Target, a PTS system protein from Bacillaceae: MKNILLACSSGMSTSLLVTKMEEVAKEQGIEVNIWAVGQDKAQTEMEKADVLLIGPQMRFMKKKFEKMASEYNLPLDVIDPVAYGRVDGKAVLNKALELIGD

Starting antibody Fv, numbered sequentially along each chain: VH: EVQLQQSGPGLVKPSQTLSLTCAISGDSINKATVNWNWIRQSPSRGLEWLGRTYYSSDWDNDYAVSVKSRITINPDTSKNQFSLQLNSVTPEDTAVYYCARKGRSRKPGTGSRAFGVWGQGTMVTVSS VL: QAVVTQPASVSGSPGQSITISCTGTSSDVGSMNYVSWYQQHPGKAPKLIIYEASKRLSGISYRFSGSKSGNTASLTISGLQAEDEANYYCSSLPGSGSFGGGTKVTVL

In silico complex, binder last:
């Protein structure tokens, strides 16, 4: 089970992105748990995550999240804005898996 | 097997800079799931975390408030090492200094999110 | 200041069990999910023995066990042996690597 946390606003675009990522994971036989939280909850949810992906609209938070994440050794990055806008679940999932490494 | 080997002088005069190096073998310094720490120990203060360097999208640092104005930790990716510089030292900085690796892993028994590998320690005395 | 506190010393006889507490000093450590325990013999670097409250590092004897309840984590050493005489430190996340003050274990 790979736990993927998104820090972005909940809404139709975010919900669709999560759905697309889950569809790709199912096709690849990868068990994932993907959830999205707003800025206020990201810090408390980090301990549960294997990777943090930051929505493009929250890019200004990247350094603050990196400092928090360093305590949990949590890899993170900002979601590519093009992939986010196209709702490209494969690209976003692949980036998450790459950051997790293993 | 990951190992940390420390080097640097054990005697430093007051007001000067304490400088130590930690060499890493068996692991790469530039992994996003690992951070590299300096911790010191004295009879009066016990174990005291000083700071870390880590790589995410670029290299950055996190320093303990107590030393933030005087400390620098630098990675050297070409040598697979990281260093400690502590400026303007006083006798209160006398301690055994350790480097330590903190990593994240989902594999059982690997010591995830804890200081799993320590250097051998360097006794640093600050005295005239 | 320390985010967690430990007793200064604990003693026991060979073959007995002892327990060392690690208690959060604020609400920040109330979960204790990421407590780690370190053993340190004189002149040696600390050695990780327990991580994530209750998980043993590979190669660590089953005589060492960790647990948590509320804002307190505990390290239990069963079948106490002379070689267990050492200082023991806890550390909890979050807290930027704050360590407890250490507990000296004496084997009588």
């Amino acid at each position: 089970m790979k736990n993927i946390l998104l820090a972005c606003s909940s809404g139709m675009s975010t919900s669709l992105l999560v759905t697309k990522m889950e569809e790709v994971a199912k096709e690849q036989g990868i068990e994932v748990n993907i959830w999205a939280v707003g800025q206020d909850k990201a810090q408390t949810e980090m301990e549960k995550a294997d990777v943090l992906l930051i929505g493009p609209q929250m890019r200004f938070m990247k350094k603050k999240f990196e400092k928090m994440a360093s305590e949990y050794n949590l890899p993170l990055d900002v979601i590519d804005p093009v992939a986010y806008g196209r709702v490209d679940g494969k690209a976003v999932l692949n980036k998450a898996l790459e950051l997790i490494g293993d | 097997e990951v190992q940390l080997q420390q080097s640097g002088p054990g005697l430093v005069k007051p007001s000067q800079t304490l400088s130590l190096t930690c060499a890493i073998s068996g692991d790469s310094i530039n992994k996003a799931t690992v951070n590299w720490n300096w911790i010191r120990q004295s009879p009066s203060r016990g174990l005291e975390w000083l700071g870390r360097t880590y790589y995410s999208s670029d290299w950055d640092n996190d320093y303990a408030v107590s030393v933030k104005s005087r400390i620098t930790i630098n990675p050297d990716t070409s040598k697979n090492q990281f260093s400690l510089q502590l400026n303007s030292v006083t006798p209160e900085d006398t301690a055994v200094y350790y480097c330590a690796r903190k990593g994240r892993s989902r594999k059982p028994g690997t010591g995830s999110r804890a200081f799993g590998v320590w250097g051998q320690g360097t006794m640093v005395t600050v005295s005239s | 200041q320390a985010v967690v506190t430990q007793p200064a010393s604990v003693s026991g006889s060979p073959g007995q069990s002892i327990t060392i507490s690690c208690t959060g000093t604020s609400s920040d450590v109330g979960s204790m999910n990421y407590v780690s325990w370190y053993q340190q013999h004189p002149g040696k670097a600390p050695k990780l023995i327990i991580y994530e409250a209750s998980k043993r590092l590979s190669g660590i004897s089953y005589r060492f066990s960790g647990s948590k309840s509320g804002n307190t984590a505990s390290l239990t050493i069963s079948g106490l042996q002379a070689e267990d005489e050492a200082n023991y430190y806890c550390s909890s996340l979050p807290g930027s690597g704050s360590f407890g003050g250490g507990t000296k274990v004496t084997v009588l």

Every structure and binding outcome here is a computed prediction, not a measurement.

## Candidate 1: heavy Y54->T

Problem: Is heavy Y54->T, in CDR-H2, likely to make the binder stickier?

Solution: No, likely far less sticky. Y54 rests against E66 and S70 on a target helix, and with threonine the complex cannot be modelled reliably. A small side chain probably cannot cover the same surface.

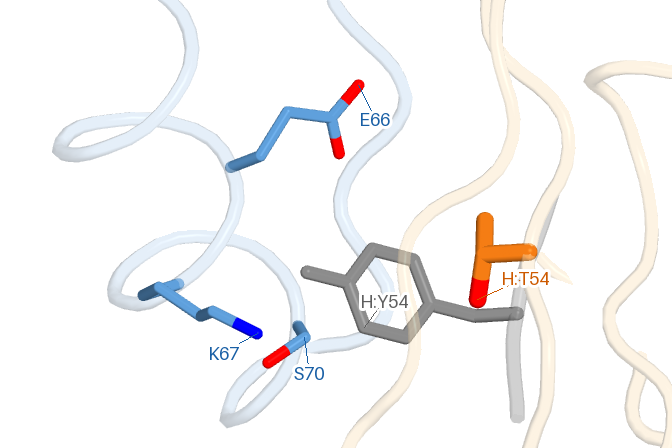
Heavy Y54->T near target E66, K67 and S70, with the old side chain grey, the new one orange and target residues blue. Throughout, dashed lines are the polar contacts of just the one model drawn; some don't hold up in repeat predictions, and the text doesn't count them.

## Candidate 2: heavy D58->E

Problem: Does heavy D58->E, in CDR-H2, favour binding or disfavour it?

Solution: Neither, the prediction suggests. Both acids form a salt bridge with target K63. Glutamate avoids the nearby negative charge of target E66, to no apparent benefit.

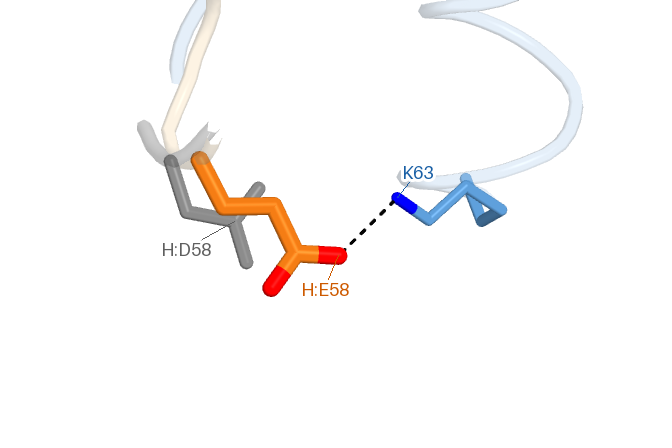
Heavy D58->E beside target K63.

## Candidate 3: heavy R104->W

Problem: Which way does heavy R104->W, in CDR-H3, shift affinity?

Solution: Neither way; affinity is likely unchanged. Arginine pairs with target D50 and hydrogen-bonds to the target backbone at A49 and Y72. Tryptophan instead lies against target D50, N73 and I100, while heavy R113 picks up the A49 bond. These gains may offset the losses.

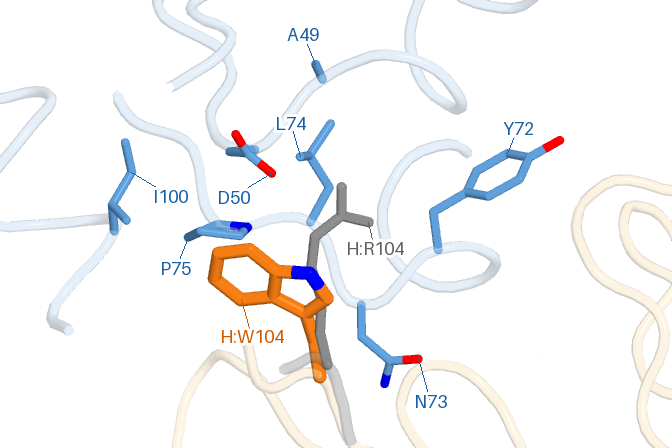
Heavy R104->W among target A49, D50, Y72, N73 and I100.

## Candidate 4: heavy K102->V

Problem: How should heavy K102->V, in CDR-H3, compare with the running best?

Solution: Binding is likely impaired. Valine keeps the backbone hydrogen bond to target N73 but loses lysine's packing there and its bond to the target E71 backbone. Heavy R113 and light G95 also lose hydrogen bonds, and new CDR-H2 contacts with target K67 apparently cannot compensate.

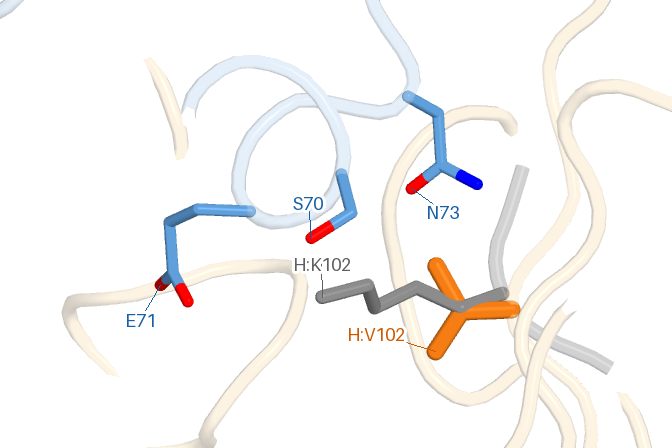
Heavy K102->V near target S70, E71 and N73.

## Candidate 5: heavy Y54->F

Problem: Is heavy Y54->F likely to tighten the binder's grip?

Solution: Yes, it is predicted to be stickier, and becomes the running best. Without its hydroxyl, the ring stays on target S70 and shifts from E66 to K67. Heavy R52 gains a bond to the target S70 backbone, and heavy D60 switches its salt bridge from target K63 to K67. Given the threonine result, the ring seems to be what matters.

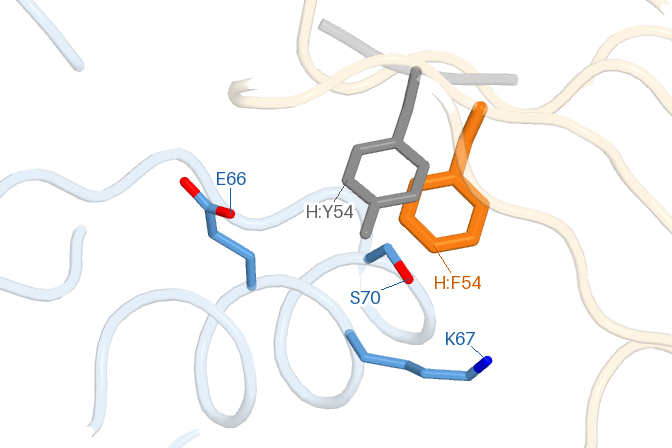
Heavy Y54->F against target E66, K67 and S70.

## Candidate 6: heavy K102->P

Problem: Does heavy K102->P help binding or hinder it?

Solution: It is predicted to hinder it severely, leaving no trustworthy bound arrangement. In the running best, K102 holds target N73 through a backbone hydrogen bond, which even valine preserved. Proline lacks a backbone NH and constrains the loop, and either could explain the greater damage.

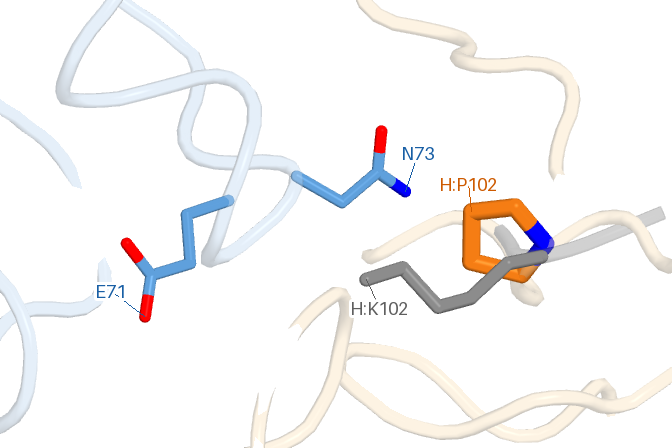
Heavy K102->P near target E71 and N73.

## Candidate 7: heavy T33->G

Problem: In which direction does heavy T33->G, in CDR-H1, move affinity?

Solution: Neither; predicted affinity holds steady. Glycine gives up threonine's contact with the target loop at N73 and P75 but keeps the backbone bond to N73. Threonine's side chain apparently adds little.

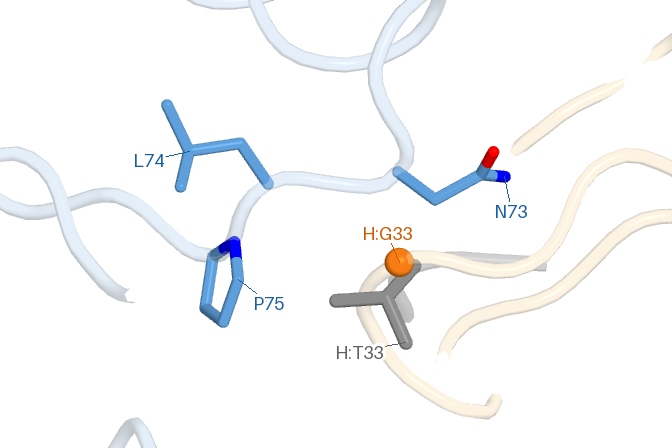
Heavy T33->G beside target N73, L74 and P75.

## Candidate 8: heavy R106->D

Problem: What is expected of heavy R106->D, in CDR-H3, relative to the running best?

Solution: Binding is likely comparable. Arginine forms salt bridges with target D50 and D102 and bonds to the target M1 backbone, while aspartate makes no lasting contact. The contacts do not explain why this costs so little.

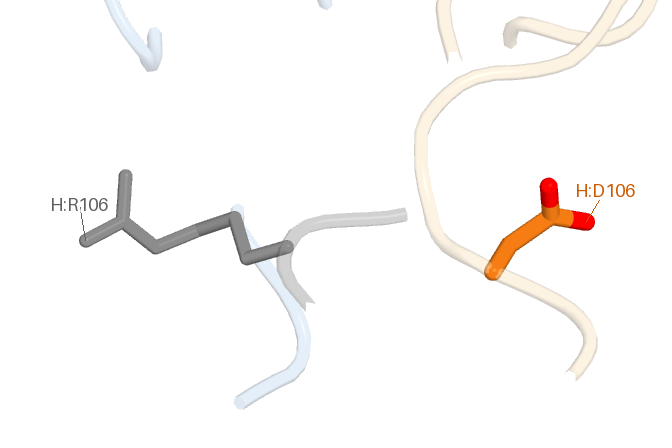
Heavy R106->D, with the old binder laid onto the new pose and no target residue close enough to draw.

## Candidate 9: heavy T33->V

Problem: Is heavy T33->V likely to make the binder stickier?

Solution: Yes, likely stickier, and it joins heavy F54 in the running best. Valine keeps threonine's contacts with target N73 and P75 and also reaches L74. Swapping a hydroxyl for a methyl plausibly suits this partly hydrophobic loop, adding something neither threonine nor glycine offers.

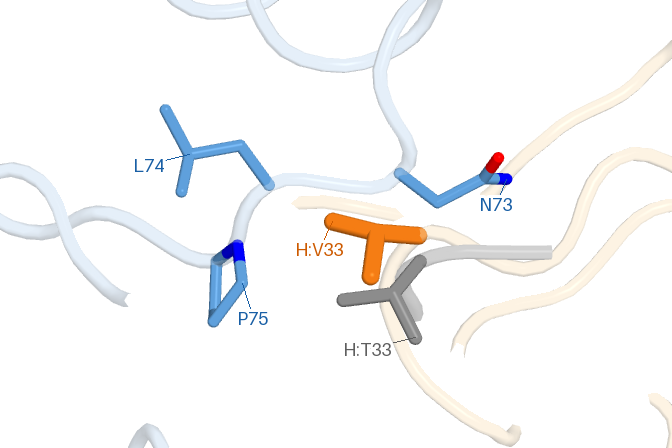
Heavy T33->V against target N73, L74 and P75.

## Candidate 10: heavy D58->E

Problem: With heavy F54 and V33 in place, does heavy D58->E favour binding or disfavour it?

Solution: Neither, according to the prediction. The salt bridge to target K63 again survives, and the acid again moves clear of target E66. Either side-chain length seems to serve.

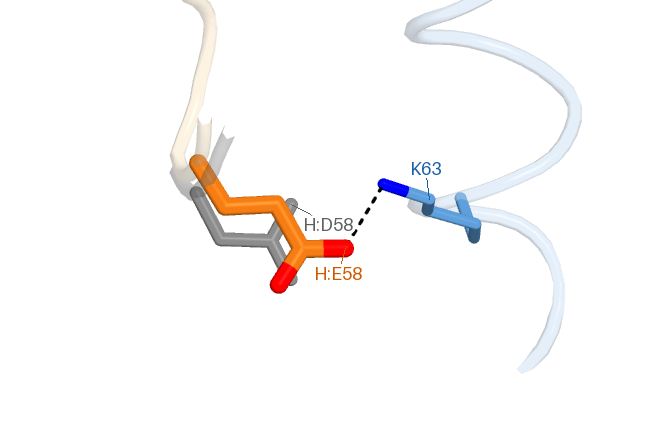
Heavy D58->E next to target K63.

## Candidate 11: light Y34->L

Problem: Which way does light Y34->L, in CDR-L1, shift affinity?

Solution: Upward; affinity likely rises, and the running best takes this substitution too. Leucine sits against target E47 and Y72, as tyrosine does, but gives up the hydrogen bond to the E47 backbone. A smaller nonpolar group may fit better, though the contacts alone do not explain the gain.

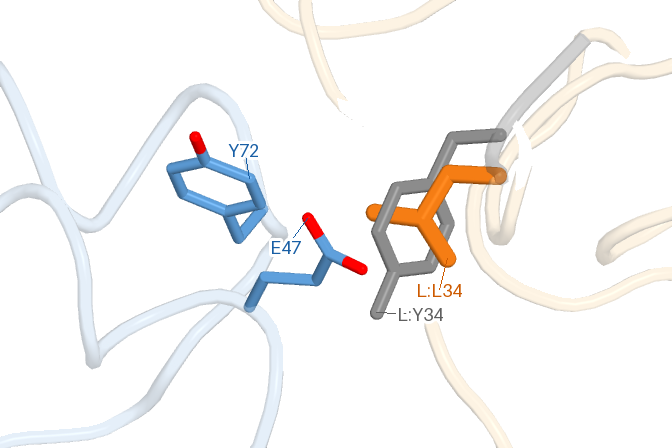
Light Y34->L beside target E47 and Y72.

## Candidate 12: light L34->R

Problem: How should light L34->R compare with the running best?

Solution: Binding is likely impaired. Arginine restores the bond to the target E47 backbone and loses contact with target Y72. It forms no salt bridge with E47, so partly burying its charge may cost more than the hydrogen bond returns.

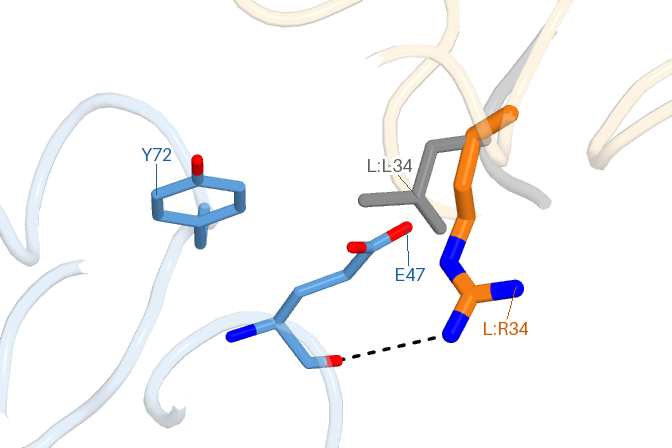
Light L34->R near target E47 and Y72.

## Candidate 13: light P94->V

Problem: Is light P94->V, in CDR-L3, likely to strengthen binding?

Solution: No, binding is likely unchanged. Proline touches target Y72, whereas valine has no consistent partner. Around target E71, light G95 loses its hydrogen bond while heavy R52 gains a salt bridge and light L93 moves into contact, perhaps an even trade.

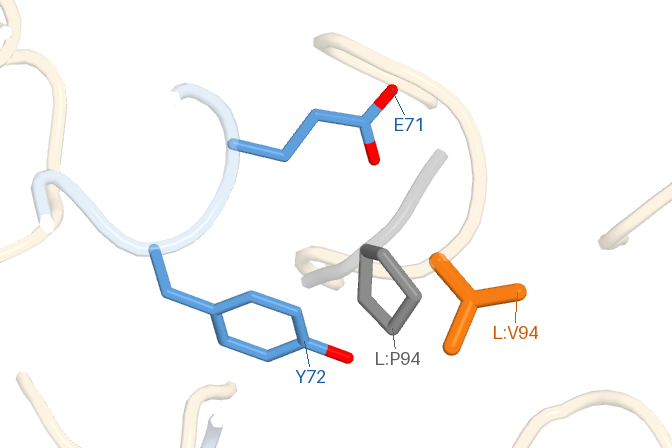
Light P94->V near target E71 and Y72.

## Candidate 14: light L34->I

Problem: Does light L34->I favour binding or disfavour it?

Solution: Neither, the prediction indicates. Isoleucine stays against target E47 but leaves target Y72, and light S31 loses its bond to E47. Since arginine also leaves Y72 and fares worse, compact nonpolar character seems to matter more than that contact.

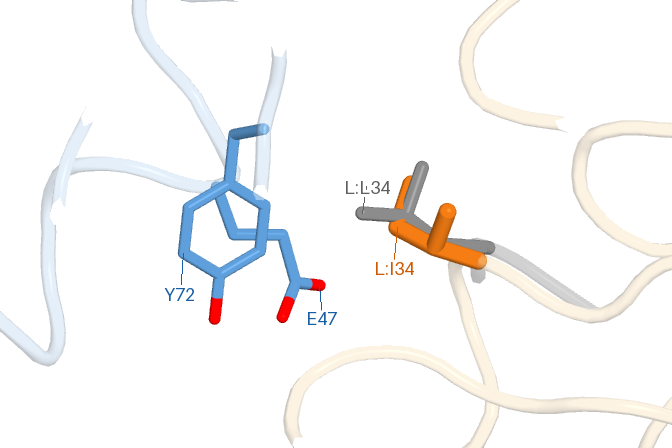
Light L34->I beside target E47 and Y72.

## Candidate 15: heavy R113->Y

Problem: In which direction does heavy R113->Y, in CDR-H3, move affinity?

Solution: Downward; affinity likely drops. Tyrosine still leans on target Y72 but loses arginine's hydrogen bond to the target E47 backbone, and heavy F54 slips off target K67. The site probably prefers a long, flexible donor to a ring.

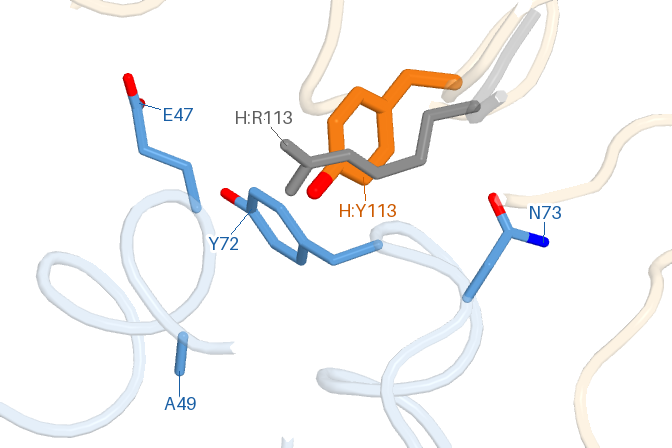
Heavy R113->Y among target E47, A49, Y72 and N73.

## Candidate 16: heavy R104->F

Problem: What is expected of heavy R104->F relative to the running best?

Solution: Binding is likely impaired. Phenylalanine touches only target N73, and the salt bridge to target D50 disappears, although heavy R113 takes over the bonds to the target A49 and Y72 backbone. Tryptophan, tolerated in the starting design, also reached target D50 and I100, so this smaller ring may cover too little to compensate.

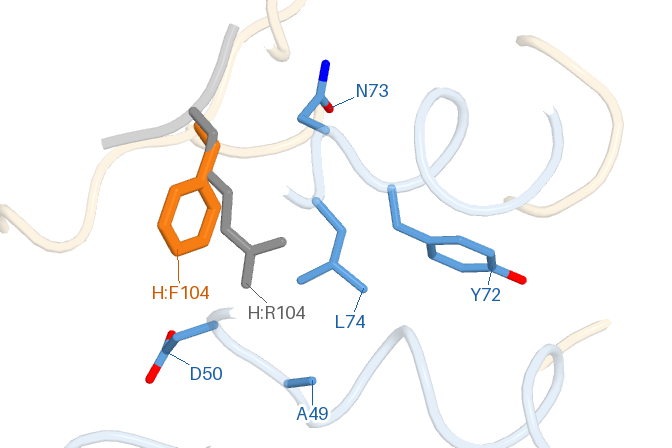
Heavy R104->F near target A49, D50, Y72 and N73.

## Candidate 17: heavy N61->Y

Problem: Is heavy N61->Y, in CDR-H2, likely to make the binder stickier?

Solution: No, binding is likely unchanged. Both residues bond to target K67 through their own backbone, which may be why the side chain matters little. Heavy S56 gains a hydrogen bond to target E66 without evident benefit.

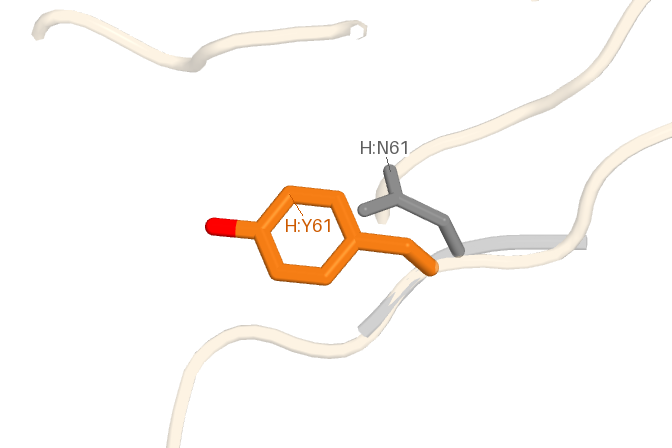
Heavy N61->Y, with no target residue close enough to draw.

## The overall best

Candidate 11 carries heavy T33->V + heavy Y54->F + light Y34->L. It is predicted to bind far better than the starting design, with a confidently modelled interface.

Its sequence: VH: EVQLQQSGPGLVKPSQTLSLTCAISGDSINKAVVNWNWIRQSPSRGLEWLGRTFYSSDWDNDYAVSVKSRITINPDTSKNQFSLQLNSVTPEDTAVYYCARKGRSRKPGTGSRAFGVWGQGTMVTVSS VL: QAVVTQPASVSGSPGQSITISCTGTSSDVGSMNLVSWYQQHPGKAPKLIIYEASKRLSGISYRFSGSKSGNTASLTISGLQAEDEANYYCSSLPGSGSFGGGTKVTVL

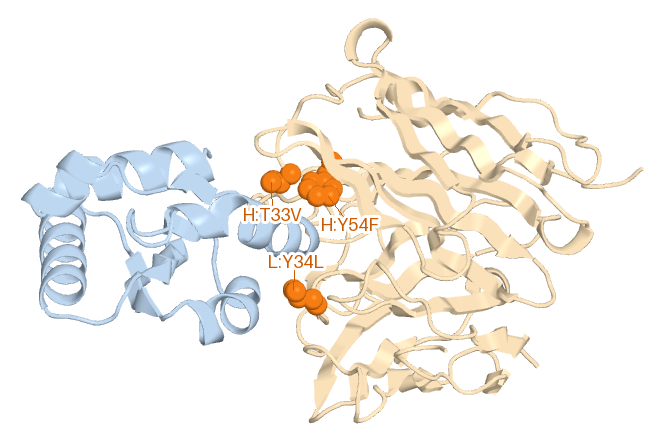
The final complex, with the target pale blue, the binder pale orange and the side chains that differ from the start as orange spheres.

## What this target wants

The predictions favour well-fitted nonpolar side chains at three positions: phenylalanine at heavy 54 against target K67 and S70, valine at heavy 33 on the target loop around N73 and L74, and leucine or isoleucine at light 34 beside target E47.

They also favour keeping the long, basic CDR-H3 residues that bond to the target backbone: heavy K102 at E71 and N73, heavy R104 at A49 and Y72 with its salt bridge to D50, and heavy R113 at E47. Either acid serves at heavy 58 opposite target K63, and heavy 61, heavy 106 and light 94 tolerate the substitutions tried.

Above all, the predictions argue against threonine at heavy 54 and proline at heavy 102. They also disfavour valine at heavy 102, phenylalanine at heavy 104, tyrosine at heavy 113 and arginine at light 34.